Designing a minibinder against a Vibrio YbaK domain protein

This site posed a mixed chemical problem: aromatic side chains lay close to loops bearing aspartates, so a binder had to cover a greasy surface without stranding the charges beside it. The target was a YbaK/aminoacyl-tRNA synthetase-associated domain-containing protein from Vibrio. All structures and binding outcomes here were computed, not measured.

Target sequence: MSKNNPLVAILDRHQIPYTLHSQSYSTRTIEETAQARGISADSMLKCVLMRDLDDQLYLACTRGTKRVIPQAVRSHFDCRRVTCVAPTDVESRCGYALGTVNPVLLPTSVFRVFDHHIALAESITISSGNPLLGIGIKYADLIELCRLLGHPVLVSSVR

Starting 88-residue minibinder: MSFVLTTGNFYILMRSDGTLIAFDKETGEKIISNFKDPEFAKKIEEYRKKGNREKLARALEKALKEAQKKGLSKEEIAELLKKELEKQ

In silico complex, binder last:
Amino acid sequence: MSKNNPLVAILDRHQIPYTLHSQSYSTRTIEETAQARGISADSMLKCVLMRDLDDQLYLACTRGTKRVIPQAVRSHFDCRRVTCVAPTDVESRCGYALGTVNPVLLPTSVFRVFDHHIALAESITISSGNPLLGIGIKYADLIELCRLLGHPVLVSSVR
Amino acid sequence: MSFVLTTGNFYILMRSDGTLIAFDKETGEKIISNFKDPEFAKKIEEYRKKGNREKLARALEKALKEAQKKGLSKEEIAELLKKELEKQ
């Protein structure tokens, strides 16, 4: 049930308002998921797990209609190269299947980078860790929750 | 091996080659970039092995706040960071 979801439990504990956006079947892409949920892809948060040559992990977040550009992410961290974690390696590295990653549930060792244009949406839908369930939340609340949980957060450019 | 450390005012990333990057938590501004000092890197590794994260966080917080306030040079920052780690 959705109330047993770990992200929902955290939101309830911190009294953060949210909405639930369910779908009856699994989807592979943000576009397919937006259709299945009846929402705009531009109101969804896209989270891309990335690594550098030291295997430091970064979670680059942008609006669902945008691409993460590795060069933009790399420029913040004084490293020669940042690449996307291979789709087949995402779950083994972070504990969540590809497409279910969210910025709240990952370990504090993962550096989050949120694109500054996400704020234009006011509210955003994030993955819950369950591929059939999205969670709608105010963007400002998402950022504050990540900070409250001790996650490293940079609000800057990922494009 | 790299690691991330969060202090009261800063996010800190230490790279495996000893390079340190620090961000102001509130503004996102990069306070320190391309900082590398062999003696400092050695002390950080000692703290990592012993699991003294709280002492490390306090030392780095104090030194980085002073460096930010005074606009210290790389050399001055290195000495301040090393001194603060010795006090812990």

The binder met the target mainly through its strands. Its Val4, Tyr11, Leu13, Ile21 and Phe23 covered a patch around target Phe77, Phe111 and Pro152, while its Arg15 and Lys30 paired with target Asp52 and Asp78. Each variant was compared with the parent sequence, the best design up to that point.

Scoring I21V with K25W suggested poorer binding. The shorter valine still rested against target Phe77 and Asp78, and the tryptophan packed against target Arg147, but binder Ser33 lost its hydrogen bond to Asp78. The new contacts apparently did not compensate.

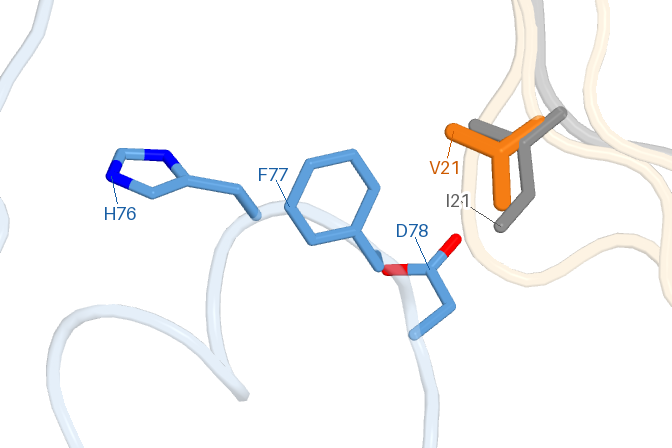
I21V beside target His76, Phe77 and Asp78, with the old side chain gray, the new one orange and target residues blue. The close-ups each come from a single predicted structure, whose polar contacts are dashed; the discussion ignores those that don't recur across predictions.

Predicted binding with T6N and K25Y worsened. Binder position 6 stayed at the fringe of the interface, and the tyrosine leaned on target Arg147. Binder Ser33 again lost its bond to target Asp78, and Arg15 traded packing on target Cys79 for a bond to the Asp78 backbone.

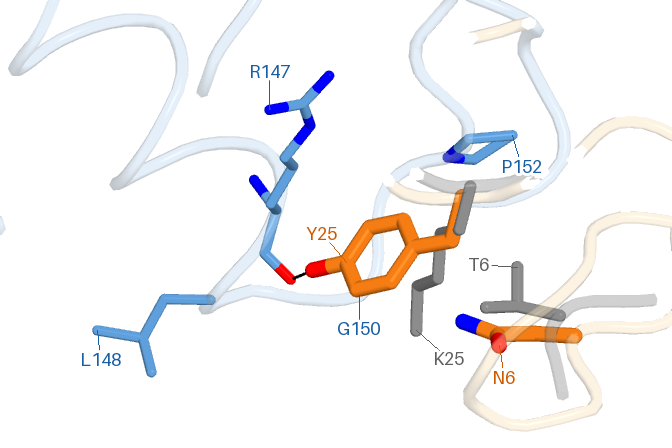
K25Y and T6N near target Arg147, Leu148, Gly150 and Pro152.

Together, V4I and A67G raised the predicted affinity, and this variant became the parent sequence. Isoleucine kept valine's contacts with target Phe111 and Pro152 and also reached Gln56. Binder position 67, in a helix, had no steady target contact, so the fuller packing was the likelier cause, though neither mutation was tested alone.

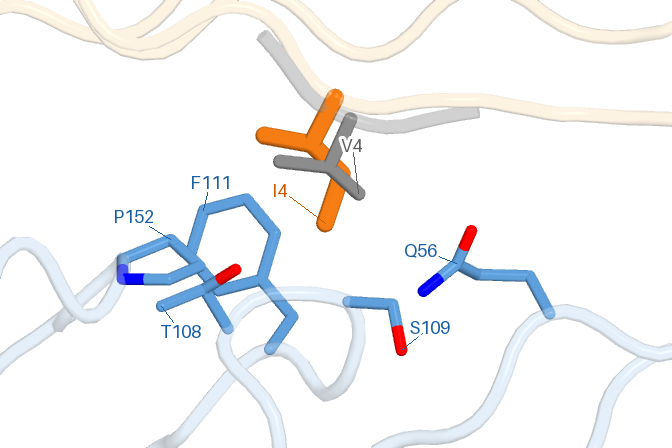
V4I among target Gln56, Ser109, Phe111 and Pro152.

According to the structural model, I4F with R15E greatly decreased binding. No reliable complex emerged. Glutamate would put a negative charge where binder Arg15 had paired with target Asp52, and phenylalanine might have crowded the space that isoleucine filled.

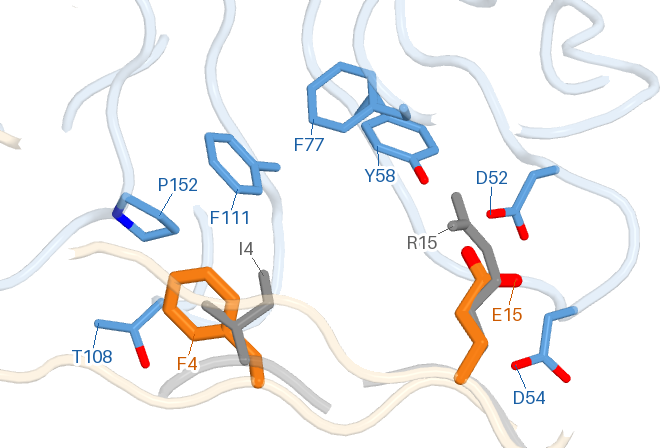
I4F and R15E laid onto the parent's pose, near target Asp52, Asp54, Phe111 and Pro152.

Scoring R15H with I21N pointed to much poorer binding. Binder Arg15 had made a salt bridge to target Asp52 and hydrogen bonds to Tyr58 and the Phe77 backbone; the shorter, largely neutral histidine only grazed them. Asparagine bonded to that backbone but gave up isoleucine's nonpolar packing.

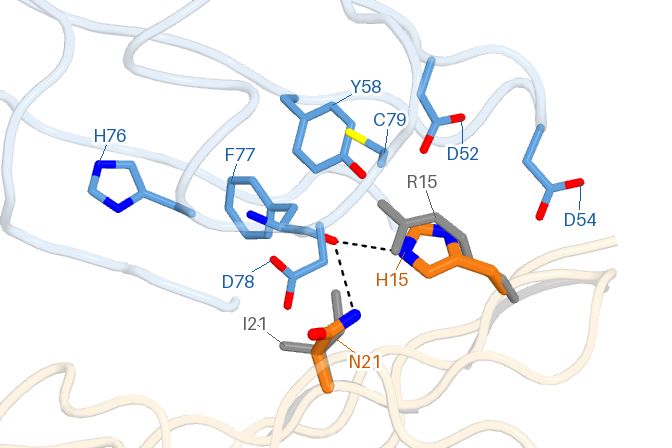
R15H and I21N with target Asp52, Tyr58, Phe77 and Asp78.

Modelled binding with M1V and S33G held about level, and the parent sequence was kept. The valine's backbone gained a hydrogen bond to target Asp54, while glycine lost serine's bond to target Asp78. The changes may have cancelled, or both may have mattered little.

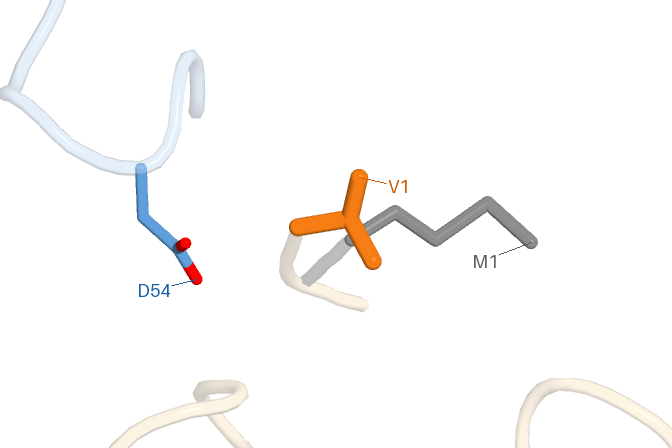
M1V beside target Asp54.

The effect of M1R with I21P was to lower the expected affinity. Arginine, like methionine, only brushed target Asp54. Proline kept contact with target Phe77 but not Asp78 and, lacking an amide hydrogen, may have disturbed the binder's third strand.

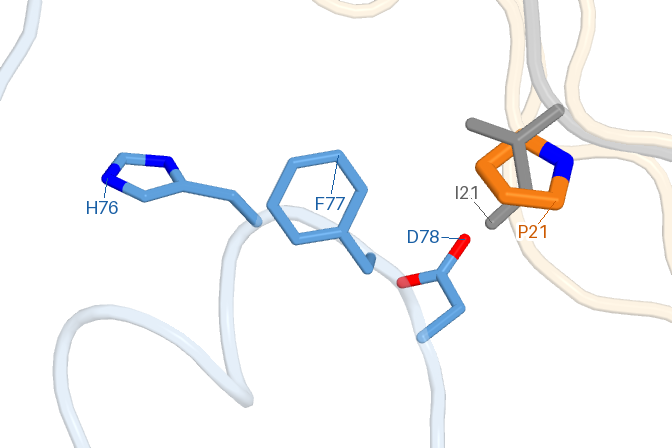
I21P beside target His76, Phe77 and Asp78.

In the model, Y11R with K30Q sharply decreased binding. The binder could not be placed with confidence. The mutations removed both the ring that had lain against target Phe111, Pro152 and Val153 and the charge paired with target Asp78, and either loss could have been responsible.

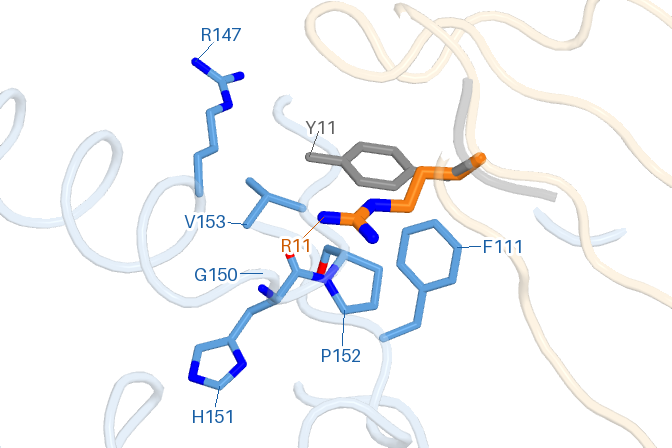
Y11R laid onto the parent's pose, near target Phe111, Pro152 and Val153.

Scoring Y11H with F23I suggested weaker binding. Histidine preserved packing on target Phe111 and Pro152 and bonded to the Val153 backbone. Binder Phe23 had spanned target Phe77, Phe111 and Leu154, whereas isoleucine reached only Phe77, which looked like the greater loss.

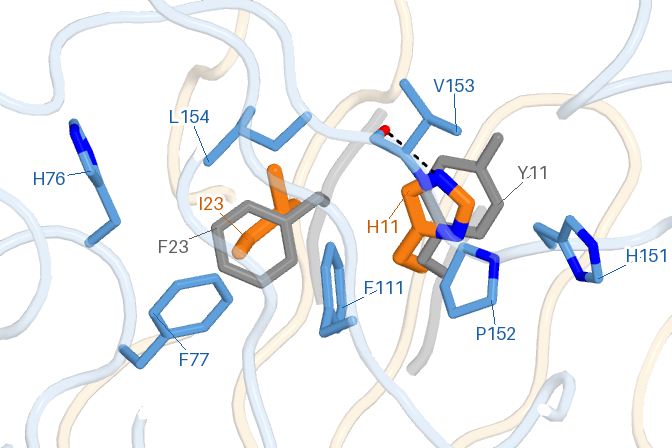
Y11H and F23I with target Phe77, Phe111, Pro152, Val153 and Leu154.

Computed binding with F23M and K25Q worsened greatly. Methionine likewise kept only target Phe77, and glutamine hardly engaged target Arg147 or Val153. A flexible chain seemed a poor substitute for a broad ring, although the contacts did not explain why this drop was steeper.

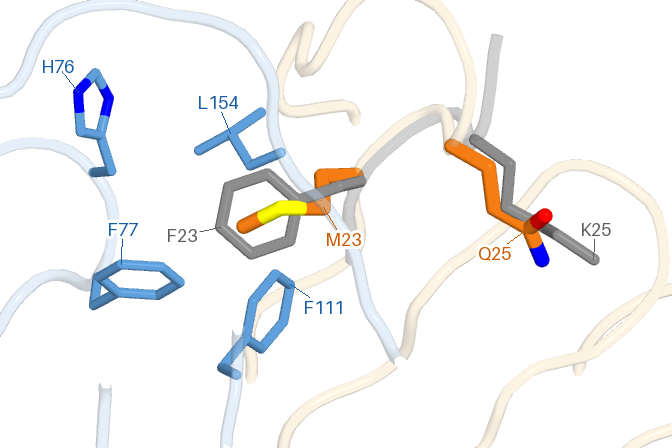
F23M and K25Q, with target His76, Phe77, Phe111 and Leu154.

Introducing M1I and F3Q left the predicted affinity about unchanged, and neither was carried forward. Old and new side chains alike only skimmed target Asp54 and Gln56, suggesting that these binder positions contributed little.

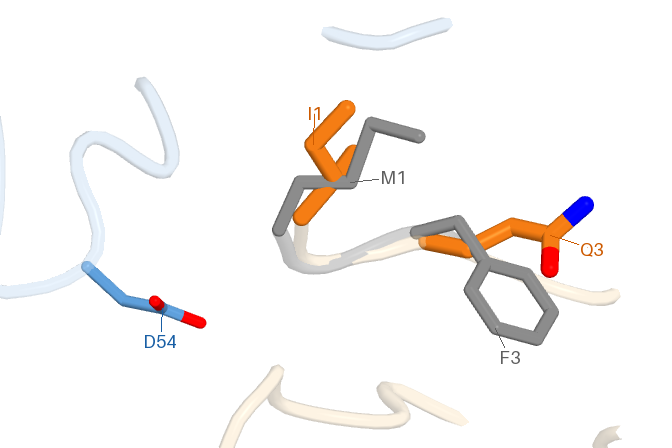
M1I and F3Q near target Asp54.

According to the model, R15L with F23M severely decreased binding. There was no trustworthy pose to inspect, but leucine could not reproduce arginine's salt bridge to target Asp52, and methionine again removed the ring from the hydrophobic patch.

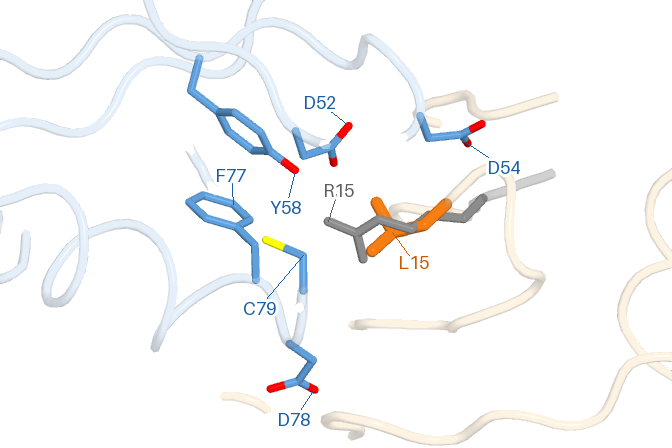
R15L laid onto the parent's pose, near target Asp52, Tyr58 and Phe77.

Scoring I21Y with K30Q indicated far poorer predicted binding. The binder's placement was uncertain. Tyrosine may have been too bulky against target Phe77, and neutral glutamine could not maintain lysine's salt bridge to target Asp78.

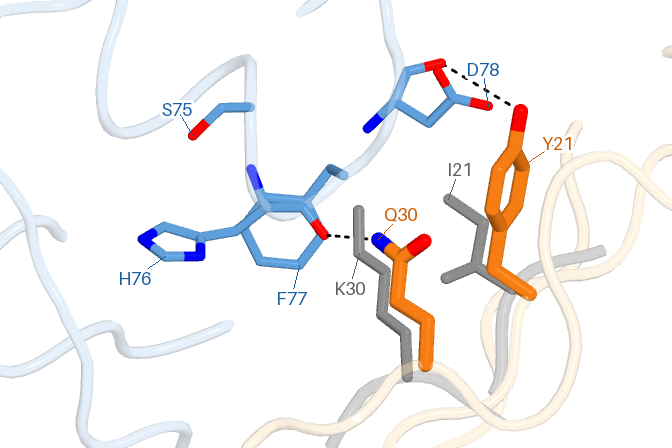
K30Q and I21Y with target Ser75, His76, Phe77 and Asp78.

Predicted binding with Y11F and R15H fell steeply. Phenylalanine still lay against target Phe111 and Pro152, exchanging Val153 for His151. Histidine again lost arginine's bonds to target Asp52, Tyr58 and Phe77, making it the stronger suspect.

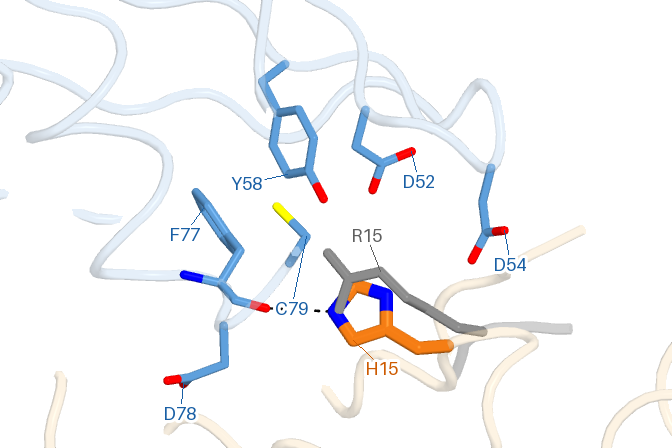
R15H among target Asp52, Asp54, Tyr58 and Phe77.

The pair K30Y and S33K greatly lowered the modelled affinity. No dependable complex was predicted. Both original side chains had bonded to target Asp78, and a lysine at binder position 33 apparently could not stand in for the one removed from position 30.

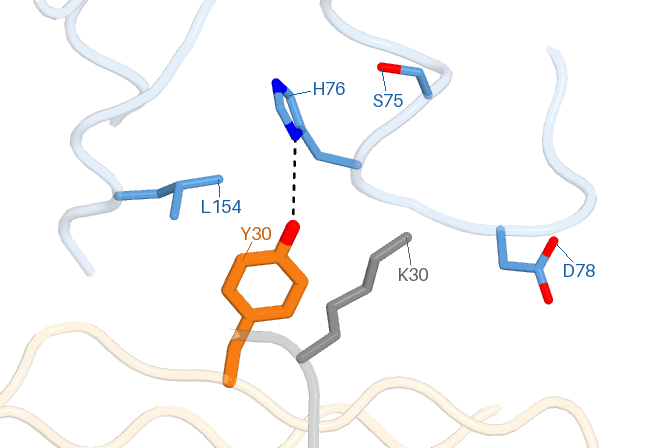
K30Y near target Ser75, His76, Asp78 and Leu154.

In the structural model, M14F with D17S increased binding, and both mutations entered the parent sequence. Binder Asp17 had made no steady contact, whereas serine in that loop hydrogen-bonded to target Asp54 through both side chain and backbone. Removing a negative charge near Asp54 plausibly helped too. Binder Ser16 lost its backbone bond to that aspartate, Ser2 switched from target Gln56 to the Asp54 backbone, and binder Tyr11 and Leu13 gained contacts with the target's Val153 backbone and Tyr58. Binder Phe14 had no steady target contact, but an indirect contribution remained possible.

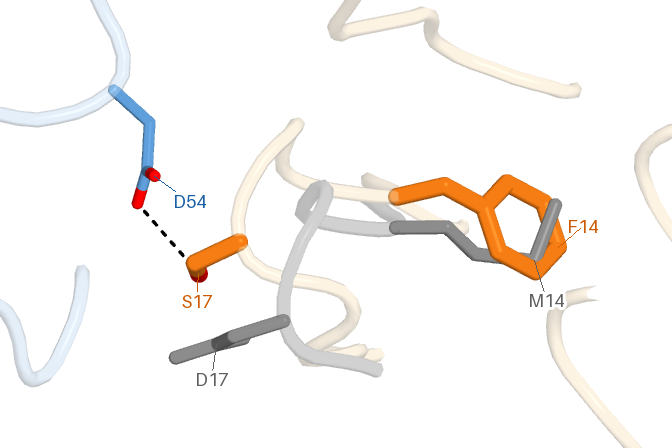
D17S and M14F, with target Asp54.

Scoring F23L with N34Y suggested poorer binding. Leucine kept target Phe77 and Phe111 but lost His76 and Leu154, while tyrosine gave up asparagine's hydrogen bond to the target Asp78 backbone. Either loss could have contributed.

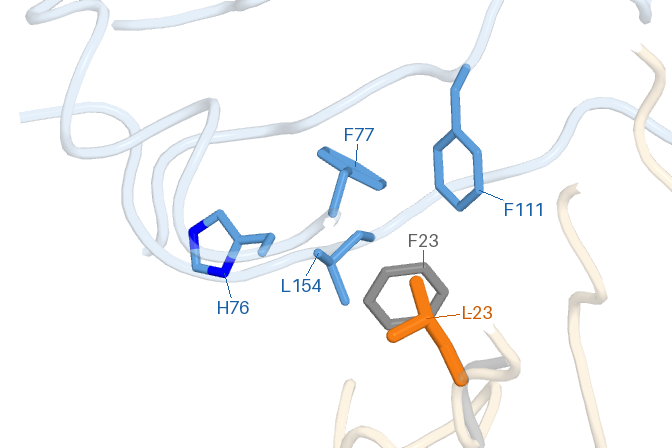
F23L with target His76, Phe77, Phe111 and Leu154.

The best design overall carried V4I, M14F, D17S and A67G. It had a confidently modelled interface and was predicted to bind better than the start.

Final sequence: MSFILTTGNFYILFRSSGTLIAFDKETGEKIISNFKDPEFAKKIEEYRKKGNREKLARALEKALKEGQKKGLSKEEIAELLKKELEKQ

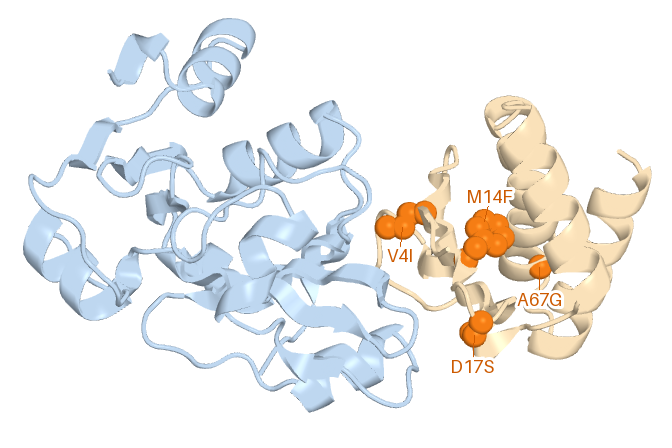
The final complex, with the target pale blue, the binder pale orange and side chains that differ from the start as orange spheres.

Because mutations came in pairs, the preferences at single positions were inferences. Over target Phe77, Phe111 and Pro152, the predictions favored broad nonpolar cover from the binder: isoleucine at 4 and 21, tyrosine at 11 and phenylalanine at 23, alongside the untested Leu13. Around that patch they favored a partner for each target aspartate: Arg15 for Asp52, Ser16 and Ser17 for Asp54, and Lys30, supported by Asn34, for Asp78. Binder positions 1 and 3 appeared tolerant. The predictions argued against replacing binder Arg15 or Lys30, trading the ring at 23 for an aliphatic chain, putting proline or a large ring at 21, adding aromatic bulk at 25, or facing the target's aspartates with acidic side chains.